# Side-chain edits at the interface of a nanobody and a LexA DNA-binding domain protein

The target, a LexA repressor DNA-binding domain-containing protein: MTKALLLTKKQLKVYDFINSHIDKERVPPTVREIAAHYKSVHSNVWRILRSLESSGYIKIHPAKPRGIEVLK

The starting binder, a nanobody (VHH): DVQLVESGGGLVQPGGSLRLSCAASGRTFSTRVMGWFRQAPGKAREFVVAILGRLTINDAVSLEGRFTISRDNAKNTVYLQINSLRPEDTAVYYCASDSNVEGLLRINAGTMDYWGQGTLVTVSS

Predicted structure:
Amino acid sequence: MTKALLLTKKQLKVYDFINSHIDKERVPPTVREIAAHYKSVHSNVWRILRSLESSGYIKIHPAKPRGIEVLK
Amino acid sequence: DVQLVESGGGLVQPGGSLRLSCAASGRTFSTRVMGWFRQAPGKAREFVVAILGRLTINDAVSLEGRFTISRDNAKNTVYLQINSLRPEDTAVYYCASDSNVEGLLRINAGTMDYWGQGTLVTVSS
Repeated sequence: MTKALLLTKKQLKVYDFINSHIDKERVPPTVREIAAHYKSVHSNVWRILRSLESSGYIKIHPAKPRGIEVLK
Repeated sequence: DVQLVESGGGLVQPGGSLRLSCAASGRTFSTRVMGWFRQAPGKAREFVVAILGRLTINDAVSLEGRFTISRDNAKNTVYLQINSLRPEDTAVYYCASDSNVEGLLRINAGTMDYWGQGTLVTVSS
């Protein structure tokens, strides 16, 4: 039986980075920090974050600084 | 271009614990899915648990909480801690690694490109 997730390995690696940042820095990363880490543009990072949110891995609080919340 | 060597198997009593190790060679250890599978006599090889980065990827076997995967990137080693061992856990345990091909996360014996030789865990009944 195959274990499958609805996310790509790239999307899951971003999720892992978010968790690692929280563990190390005690706050979630900003979009800017994620983009810098992956040398990616902000729009691509947002697309990945929205995929993680729609899959139930995170919640994004739009009016809050560092507003990424890890759900599971 | 990746070699995996398991160790730590043996004979244990029901309720006991074992820690299996998987030493990996190769340059891309930290970016690969690393996983544990097991094969009981006469059964198909089944997925137990995997790790990508620090993310644990559980399935039915590991969801009971008796199986904990961890990794030590400095030693290029993945561990499987097995607690509360039962006779039905008797199997050859295999360490496996995927390729670095990007895509949806899919884990089964066919998606894993590299395999160790296996380590036998026997739980007396």

The site lies at the target's N-terminus. An extended segment from Met1 to Thr8, with a short strand at Lys3–Leu5, leads into a helix that presents Lys9, Lys10, Leu12, Lys13, Tyr15, Asp16 and Asn19. The binder's CDR3 runs along the extended segment to the start of the helix, and its CDR2 lies mainly against the helix. Numbering is sequential along each chain and follows no antibody scheme.

All structures and binding outcomes here are computational predictions, and none has been measured. Each mutant is made from, and compared with, the best design so far, called the incumbent.

## The helix face and the extended segment

The first mutant combines G53Y and L104Y. In the starting binder, Gly53 only grazes target Asp16, and Leu104 rests on target Leu7. In this variant, the predicted interaction with the target is strengthened, and it becomes the incumbent. Tyr53 lies against target Leu12, Lys13 and Asp16 and hydrogen-bonds to the Lys9 backbone, while Tyr104 spans target Leu6, Leu7 and Thr8. Both rings probably bury more surface, although their contributions cannot be separated here.

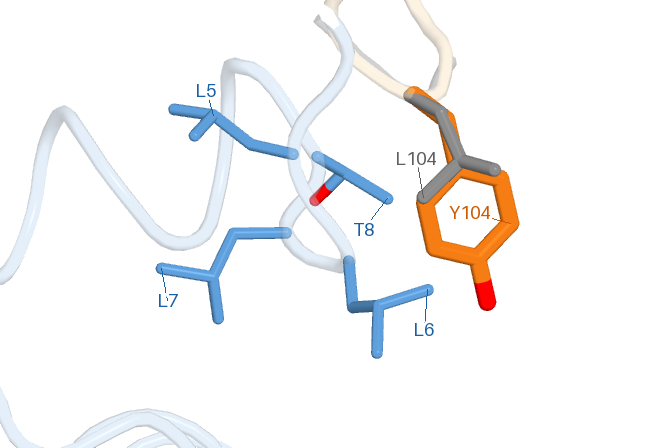
L104Y beside target Leu5 to Thr8, with the old side chain in gray, the new one in orange and target residues in blue. Only one of the repeated predictions is pictured each time, with dashes for its possible hydrogen bonds; the discussion ignores those that don't recur across predictions.

N58H and Y104E alter binder Asn58, which has a backbone hydrogen bond with target Lys3, and the ring covering target Leu6 to Thr8. With these edits in place, the binder is predicted to bind about the same, and the incumbent stays. His58 hardly reaches Lys3, Glu104 retains only Leu6, and binder Glu102 loses its bonds to the target backbone. These contacts may be dispensable, or the added negative charge may compensate near a lysine-rich site.

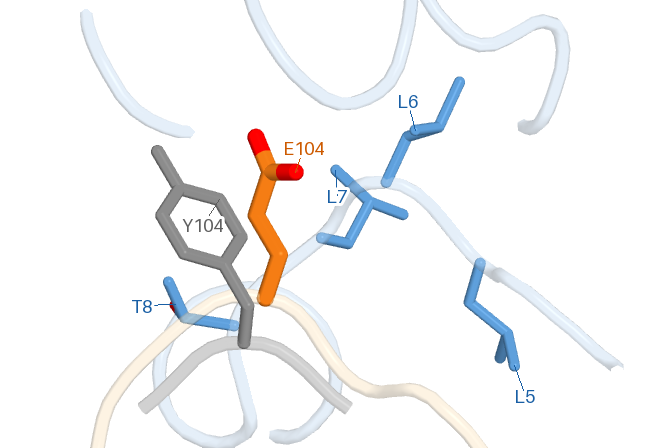
Y104E with target Leu5, Leu6, Leu7 and Thr8.

Y53S replaces the ring that meets target Lys9, Leu12, Lys13 and Asp16. With Y53S, the binder is expected to grip the target less well, so Tyr53 is kept. Serine touches only Asp16. It is probably too short to cover the helix face or bring its hydroxyl to the Lys9 backbone.

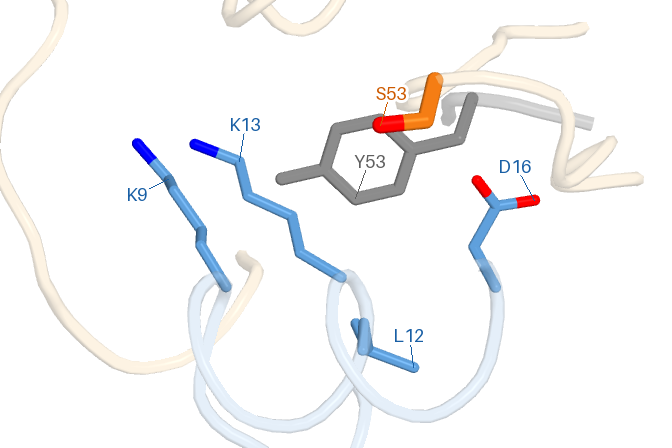
Y53S with target Lys9, Leu12, Lys13 and Asp16.

## The start of the helix

E102W changes binder Glu102, which hydrogen-bonds to target Thr8 and the backbone of Lys9 and Lys10. In the E102W variant, the computed interaction is greatly weakened, and the edit is dropped. No reliable bound arrangement emerges. A carboxylate suits the exposed backbone NH groups at the start of a helix, but since those bonds disappear without net cost in N58H/Y104E, the bulk of tryptophan may matter as well.

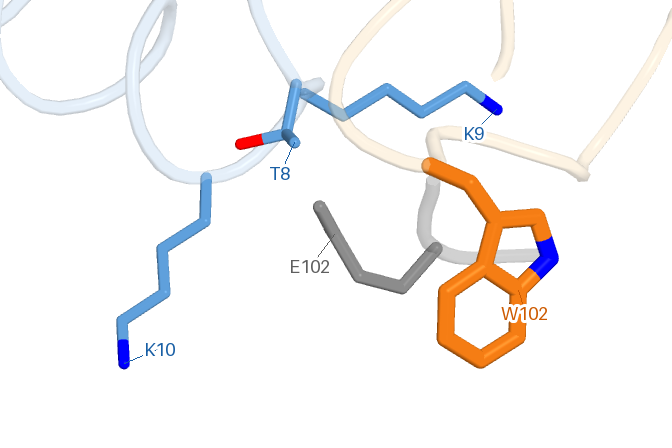
E102W laid onto the incumbent's pose, with target Thr8, Lys9 and Lys10.

E102Q, L105W and R106L come together. Besides the same glutamate, they alter binder Leu105, which pairs with the backbone of target Leu5 and Leu7 and touches Leu5 and Leu12, and binder Arg106, which skims target Thr2 to Ala4. With all three in place, predicted binding is far worse, and none is retained. The complex cannot be modelled with confidence. Lost charge at 102 and crowding at 105 are both plausible causes.

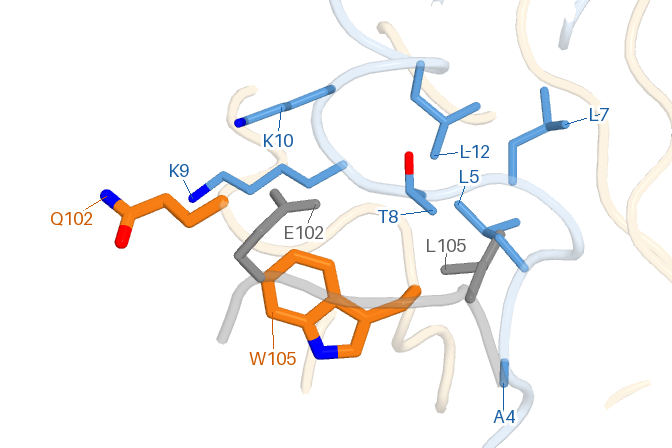
L105W and E102Q with target residues including Leu5, Leu7, Lys9, Lys10 and Leu12.

G103P replaces the binder glycine whose main chain hydrogen-bonds to that of target Lys9. With G103P, the modelled grip is much poorer, and glycine stays. There is no dependable pose to inspect. Proline lacks an amide hydrogen and restricts backbone angles, so it probably disrupts this close approach of the chains.

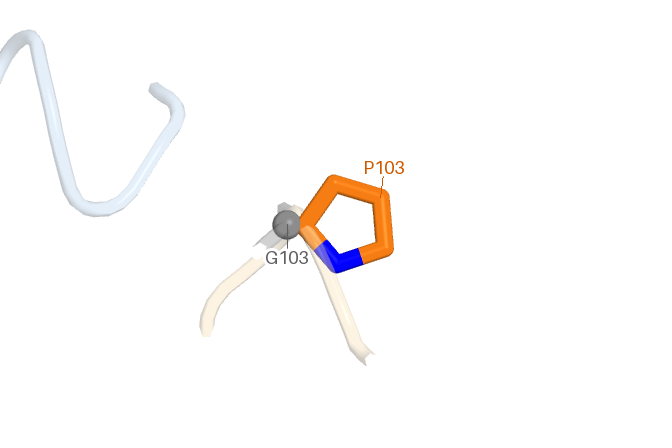
G103P, with no target residue near enough to be drawn.

## The helix around Asp16 and the Leu5–Leu12 patch

R54Q changes a binder arginine that forms a salt bridge with target Asp16 and a hydrogen bond with Ser20. In the R54Q variant, the predicted interaction is strengthened, making it the new incumbent. Gln54 shows only a backbone hydrogen bond to Asp16, so the contacts do not explain the gain. One possibility is that shedding a positive charge helps near so many target lysines.

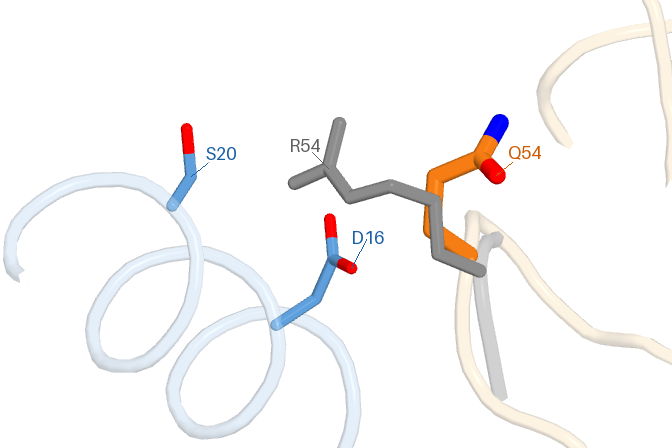
R54Q with target Asp16 and Ser20.

L55V shortens the binder side chain seated on target Leu12, Tyr15 and Asp16. With L55V in place, the binder is expected to bind about equally well, and the incumbent keeps Leu55. Valine reaches the same residues, which suggests that this surface accepts a smaller aliphatic group.

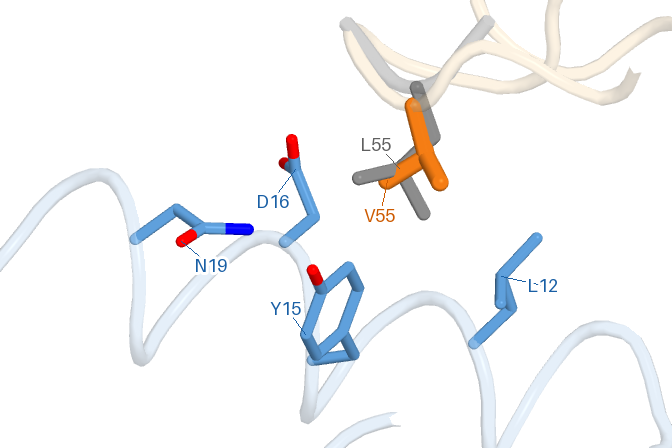
L55V with target Leu12, Tyr15, Asp16 and Asn19.

L105H alters the leucine that sits against target Leu5 and Leu12 while pairing with the backbone of Leu5 and Leu7. With L105H, the binder is predicted to grip far less well, and the edit is discarded. His105 keeps only the backbone bond to Leu5, and binder Val101 and Gly103 lose their bonds to target Lys9. A polar ring probably fits this hydrophobic patch poorly and unsettles the adjoining loop.

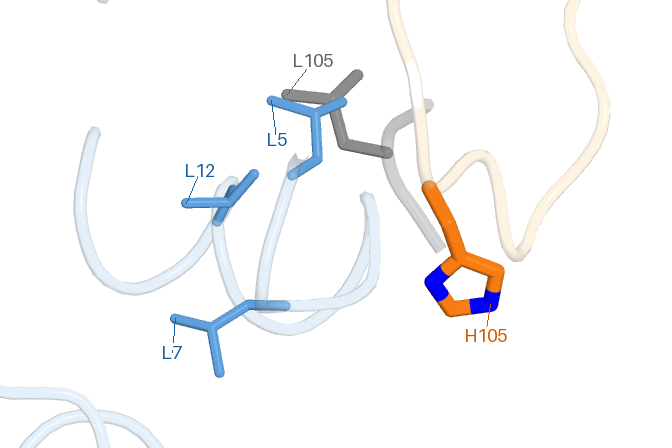
L105H with target Leu5, Leu7 and Leu12.

The next mutant carries L55I, N58I and I107Q. Binder Leu55 rests on the target helix, while Asn58 and Ile107 each make a backbone hydrogen bond with target Lys3. In this variant, the computed interaction is sharply weakened, and the incumbent stands. No trustworthy pose results. Disturbance around Lys3 is conceivable, but the loss cannot be assigned to any one edit.

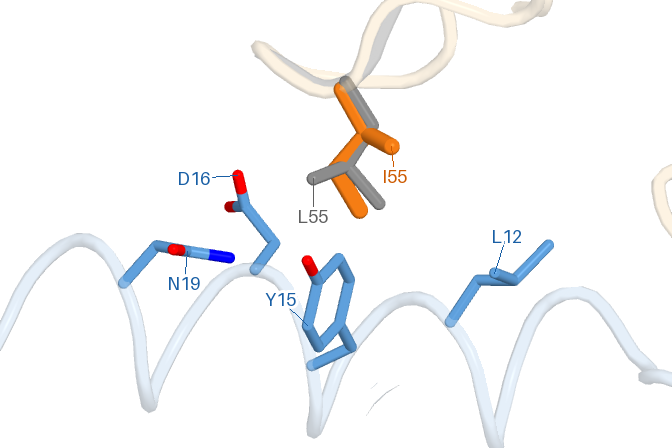
L55I laid onto the incumbent's pose, with target Leu12, Tyr15, Asp16 and Asn19.

Y53K exchanges the ring lying across target Leu12, Lys13 and Asp16 for a flexible, charged chain. With Y53K in place, predicted binding is much weaker, and Tyr53 remains. The binder is no longer placed with confidence. Like serine, lysine lacks the broad aromatic face, and its charge is probably also repelled by target Lys9 and Lys13.

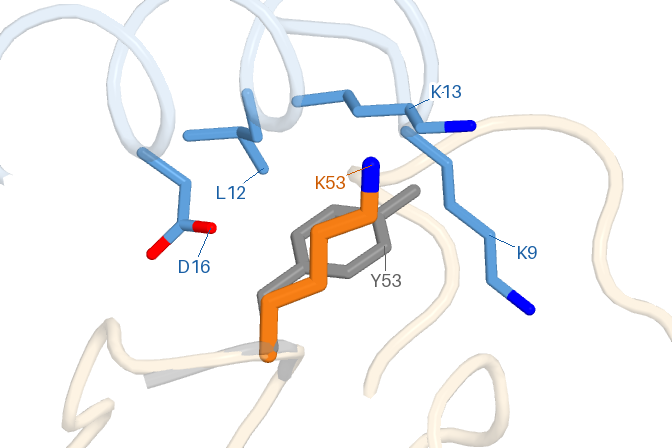
Y53K laid onto the incumbent's pose, with target Lys9, Leu12, Lys13 and Asp16.

L105I, R106I and A109P all fall in CDR3. Leu105 contacts target Leu5 and Leu12, Arg106 brushes target Thr2 to Ala4, and Ala109 has no persistent partner. With these edits, the binder is predicted to grip the target better, and all three pass into the incumbent. Ile105 preserves the backbone pairing and adds contact with target Lys9, and binder Ile57 now reaches target Leu5. Ile106 remains peripheral and Pro109 makes no lasting contact. Closer packing, less positive charge or a stiffer loop could each contribute.

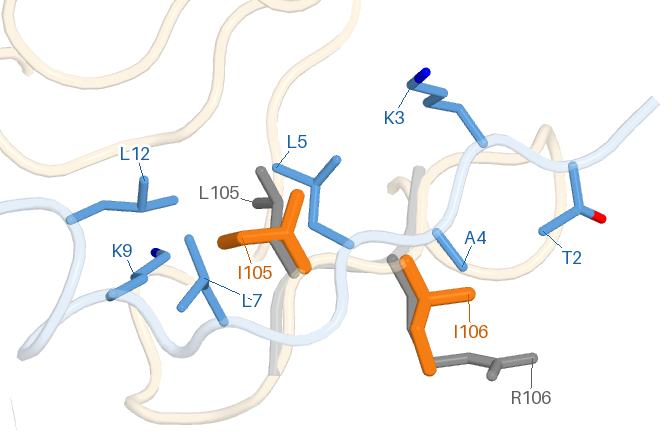
L105I and R106I with target Thr2 to Leu5, Leu7, Lys9 and Leu12.

## The flanking loops along the strand and helix

V33T, Y104L and I105D change binder Val33, marginally in contact with target Lys9, Tyr104, over target Leu6 to Thr8, and Ile105, against target Leu5, Lys9 and Leu12. In this variant, the predicted interaction is severely weakened, and the edits are set aside. No convincing complex is obtained. A carboxylate between target leucines is the likeliest cause, in line with L105H, though I105D is not tested alone.

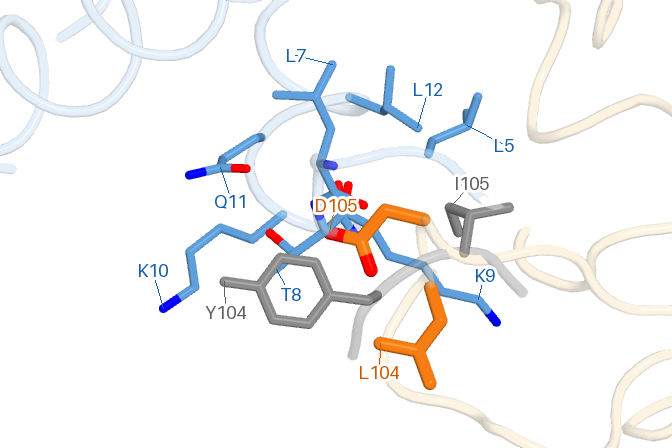
I105D and Y104L laid onto the incumbent's pose, with target Leu5 and Leu7 to Leu12.

V101E, Y104I and I106E alter the same tyrosine along with binder Val101 and Ile106, which lightly touch target Lys9 and Thr2 to Ala4, respectively. With these in place, the binder is expected to bind worse, leaving the incumbent unchanged. Ile104 loses target Thr8, neither new glutamate finds a firm partner, and binder Glu102 loses its bonds to the target backbone. The cause is unresolved, but added negative charge does not appear to help automatically.

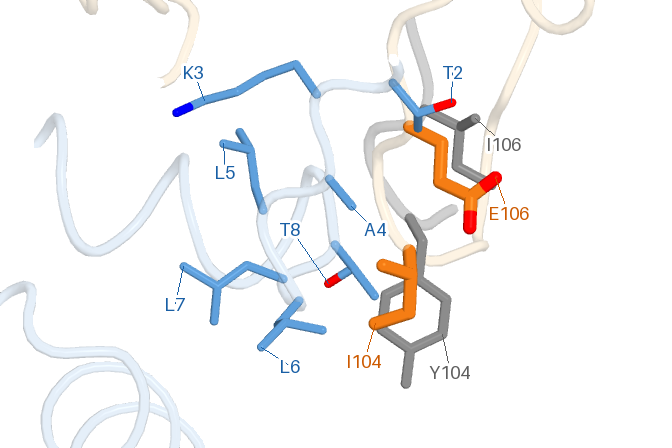
Y104I and I106E with target Thr2 to Thr8.

I57W enlarges the binder side chain that leans on target Lys3 and Leu5. With I57W, the computed grip is far weaker, and Ile57 is retained. Tryptophan keeps those contacts and extends to target Leu12, but binder Ile105 loses Leu12 and binder Asn58 loses its bond to Lys3. The indole seems to gain its contact by displacing its neighbours.

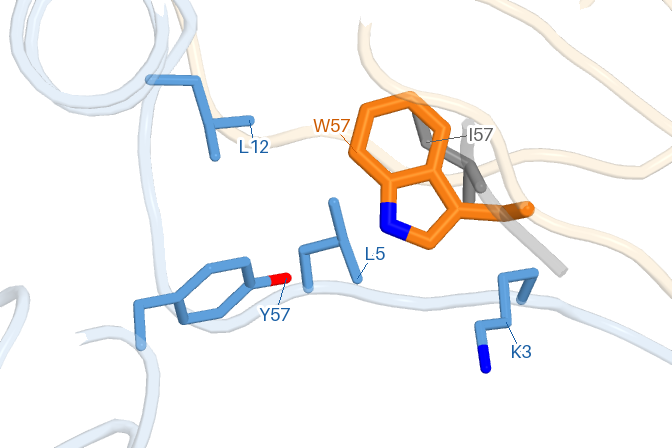
Binder edit I57W with the target's Lys3, Leu5, Leu12 and Tyr57.

L55I, now alone, reshapes the side chain on target Leu12, Tyr15 and Asp16. In the L55I variant, the modelled interaction is strengthened, and the edit is carried forward. Ile55 has the same partners, while binder Ile105 gains target Thr8 and binder Ser99 replaces Thr31 in bonding to target Lys9. Since valine makes little difference in an earlier incumbent, the benefit may require β-branching together with leucine's size. The result also points to N58I or I107Q as the likelier problem in the earlier triple mutant.

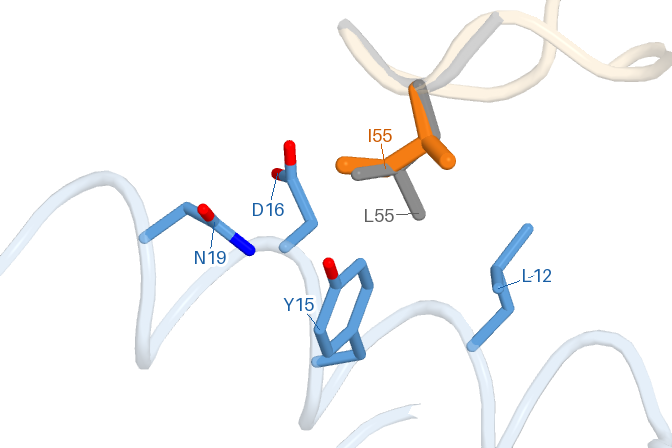
L55I with target Leu12, Tyr15, Asp16 and Asn19.

Y53G and Q54R restore starting residues where binder Tyr53 covers the helix face and Gln54 has a backbone bond to target Asp16. With both in place, predicted binding is far poorer, and neither is adopted. Gly53 scarcely meets Asp16, while Arg54 touches it, hydrogen-bonds to target Ser20 and forms a salt bridge with Asp23. These polar contacts apparently cannot replace the ring, consistent with the single edits at both positions.

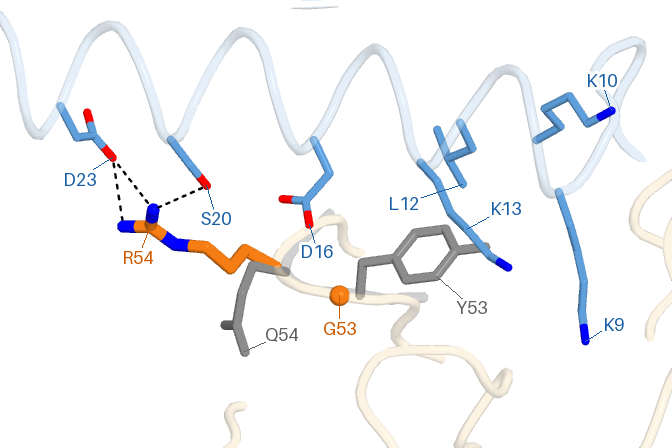
Y53G and Q54R with target residues including Lys9, Leu12, Lys13, Asp16, Ser20 and Asp23.

## The strand and the target's N-terminus

I105L and N108S alter binder Ile105, which contacts target Leu5, Thr8, Lys9 and Leu12, and binder Asn108, which hydrogen-bonds to target Thr2. With this pair, the binder is predicted to grip much less well, and the incumbent holds. Leu105 keeps its backbone pairing, but its side chain meets only Leu5, and Ser108 touches Thr2 without the hydrogen bond. Either loss, or both, could be responsible.

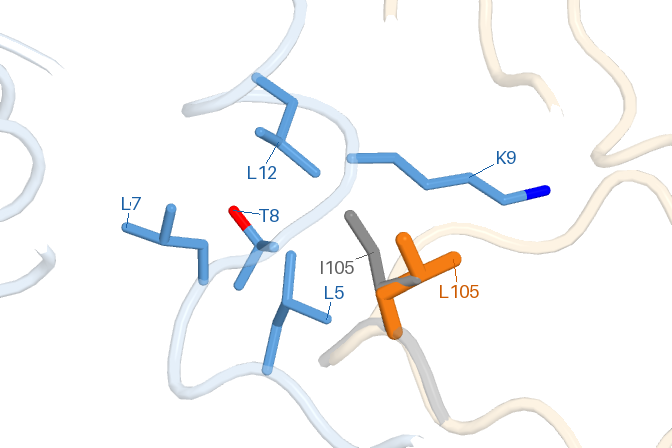
I105L with target Leu5, Leu7, Thr8, Lys9 and Leu12.

I107V and N108P change binder Ile107, whose main chain pairs with target Lys3, and the asparagine bonded to target Thr2. In this variant, the computed interaction is greatly weakened, and the edits are not kept. The new residues only skim the target, and binder Phe47 and Ile57 lose their hold on its strand. Proline may distort the backbone and peel this end of the interface away, although its effect is not isolated.

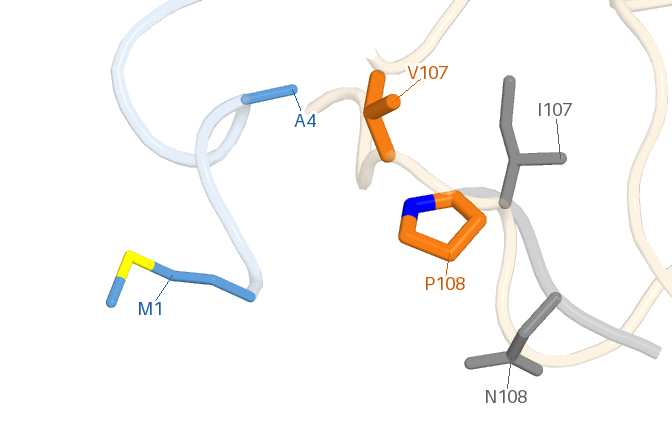
I107V and N108P with target Met1 and Ala4, the old binder laid onto the new pose.

## The interface as a whole

The best design overall carries G53Y, R54Q, L55I, L104Y, L105I, R106I and A109P, and is predicted to bind far better than the starting nanobody, with a confidently modelled interface.

Its sequence: DVQLVESGGGLVQPGGSLRLSCAASGRTFSTRVMGWFRQAPGKAREFVVAILYQITINDAVSLEGRFTISRDNAKNTVYLQINSLRPEDTAVYYCASDSNVEGYIIINPGTMDYWGQGTLVTVSS

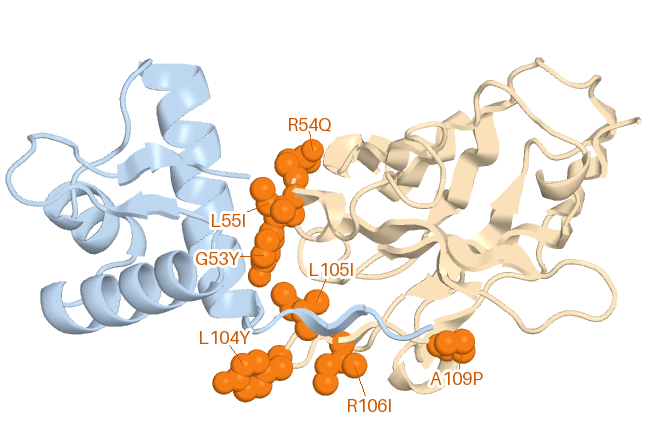
The final complex, with the target in pale blue, the binder in pale orange and side chains that differ from the start as orange spheres.

The predictions favor a CDR3 that pairs its backbone with the target's, through binder Gly103, Ile105 and Ile107. Position 105 suits an aliphatic side chain against target Leu5 and Leu12, with isoleucine present in the best combination. At the start of the helix, the models favor keeping binder Glu102 and Gly103, alongside the unedited salt bridge from binder Asp98 to target Lys9. Binder Asn108 bonds to target Thr2 and binder Tyr104 covers target Leu6 to Thr8, though neither is shown to be required individually.

In CDR2, the predictions favor tyrosine at 53 across the helix face, glutamine over arginine at 54, and isoleucine at 55 and 57. They disfavor a small or positively charged residue at 53, tryptophan at 57 or 102, polar groups at 105, and proline at 103 and possibly 108. Overall, they favor close hydrophobic packing around an undisturbed backbone pairing over extra bulk or peripheral salt bridges.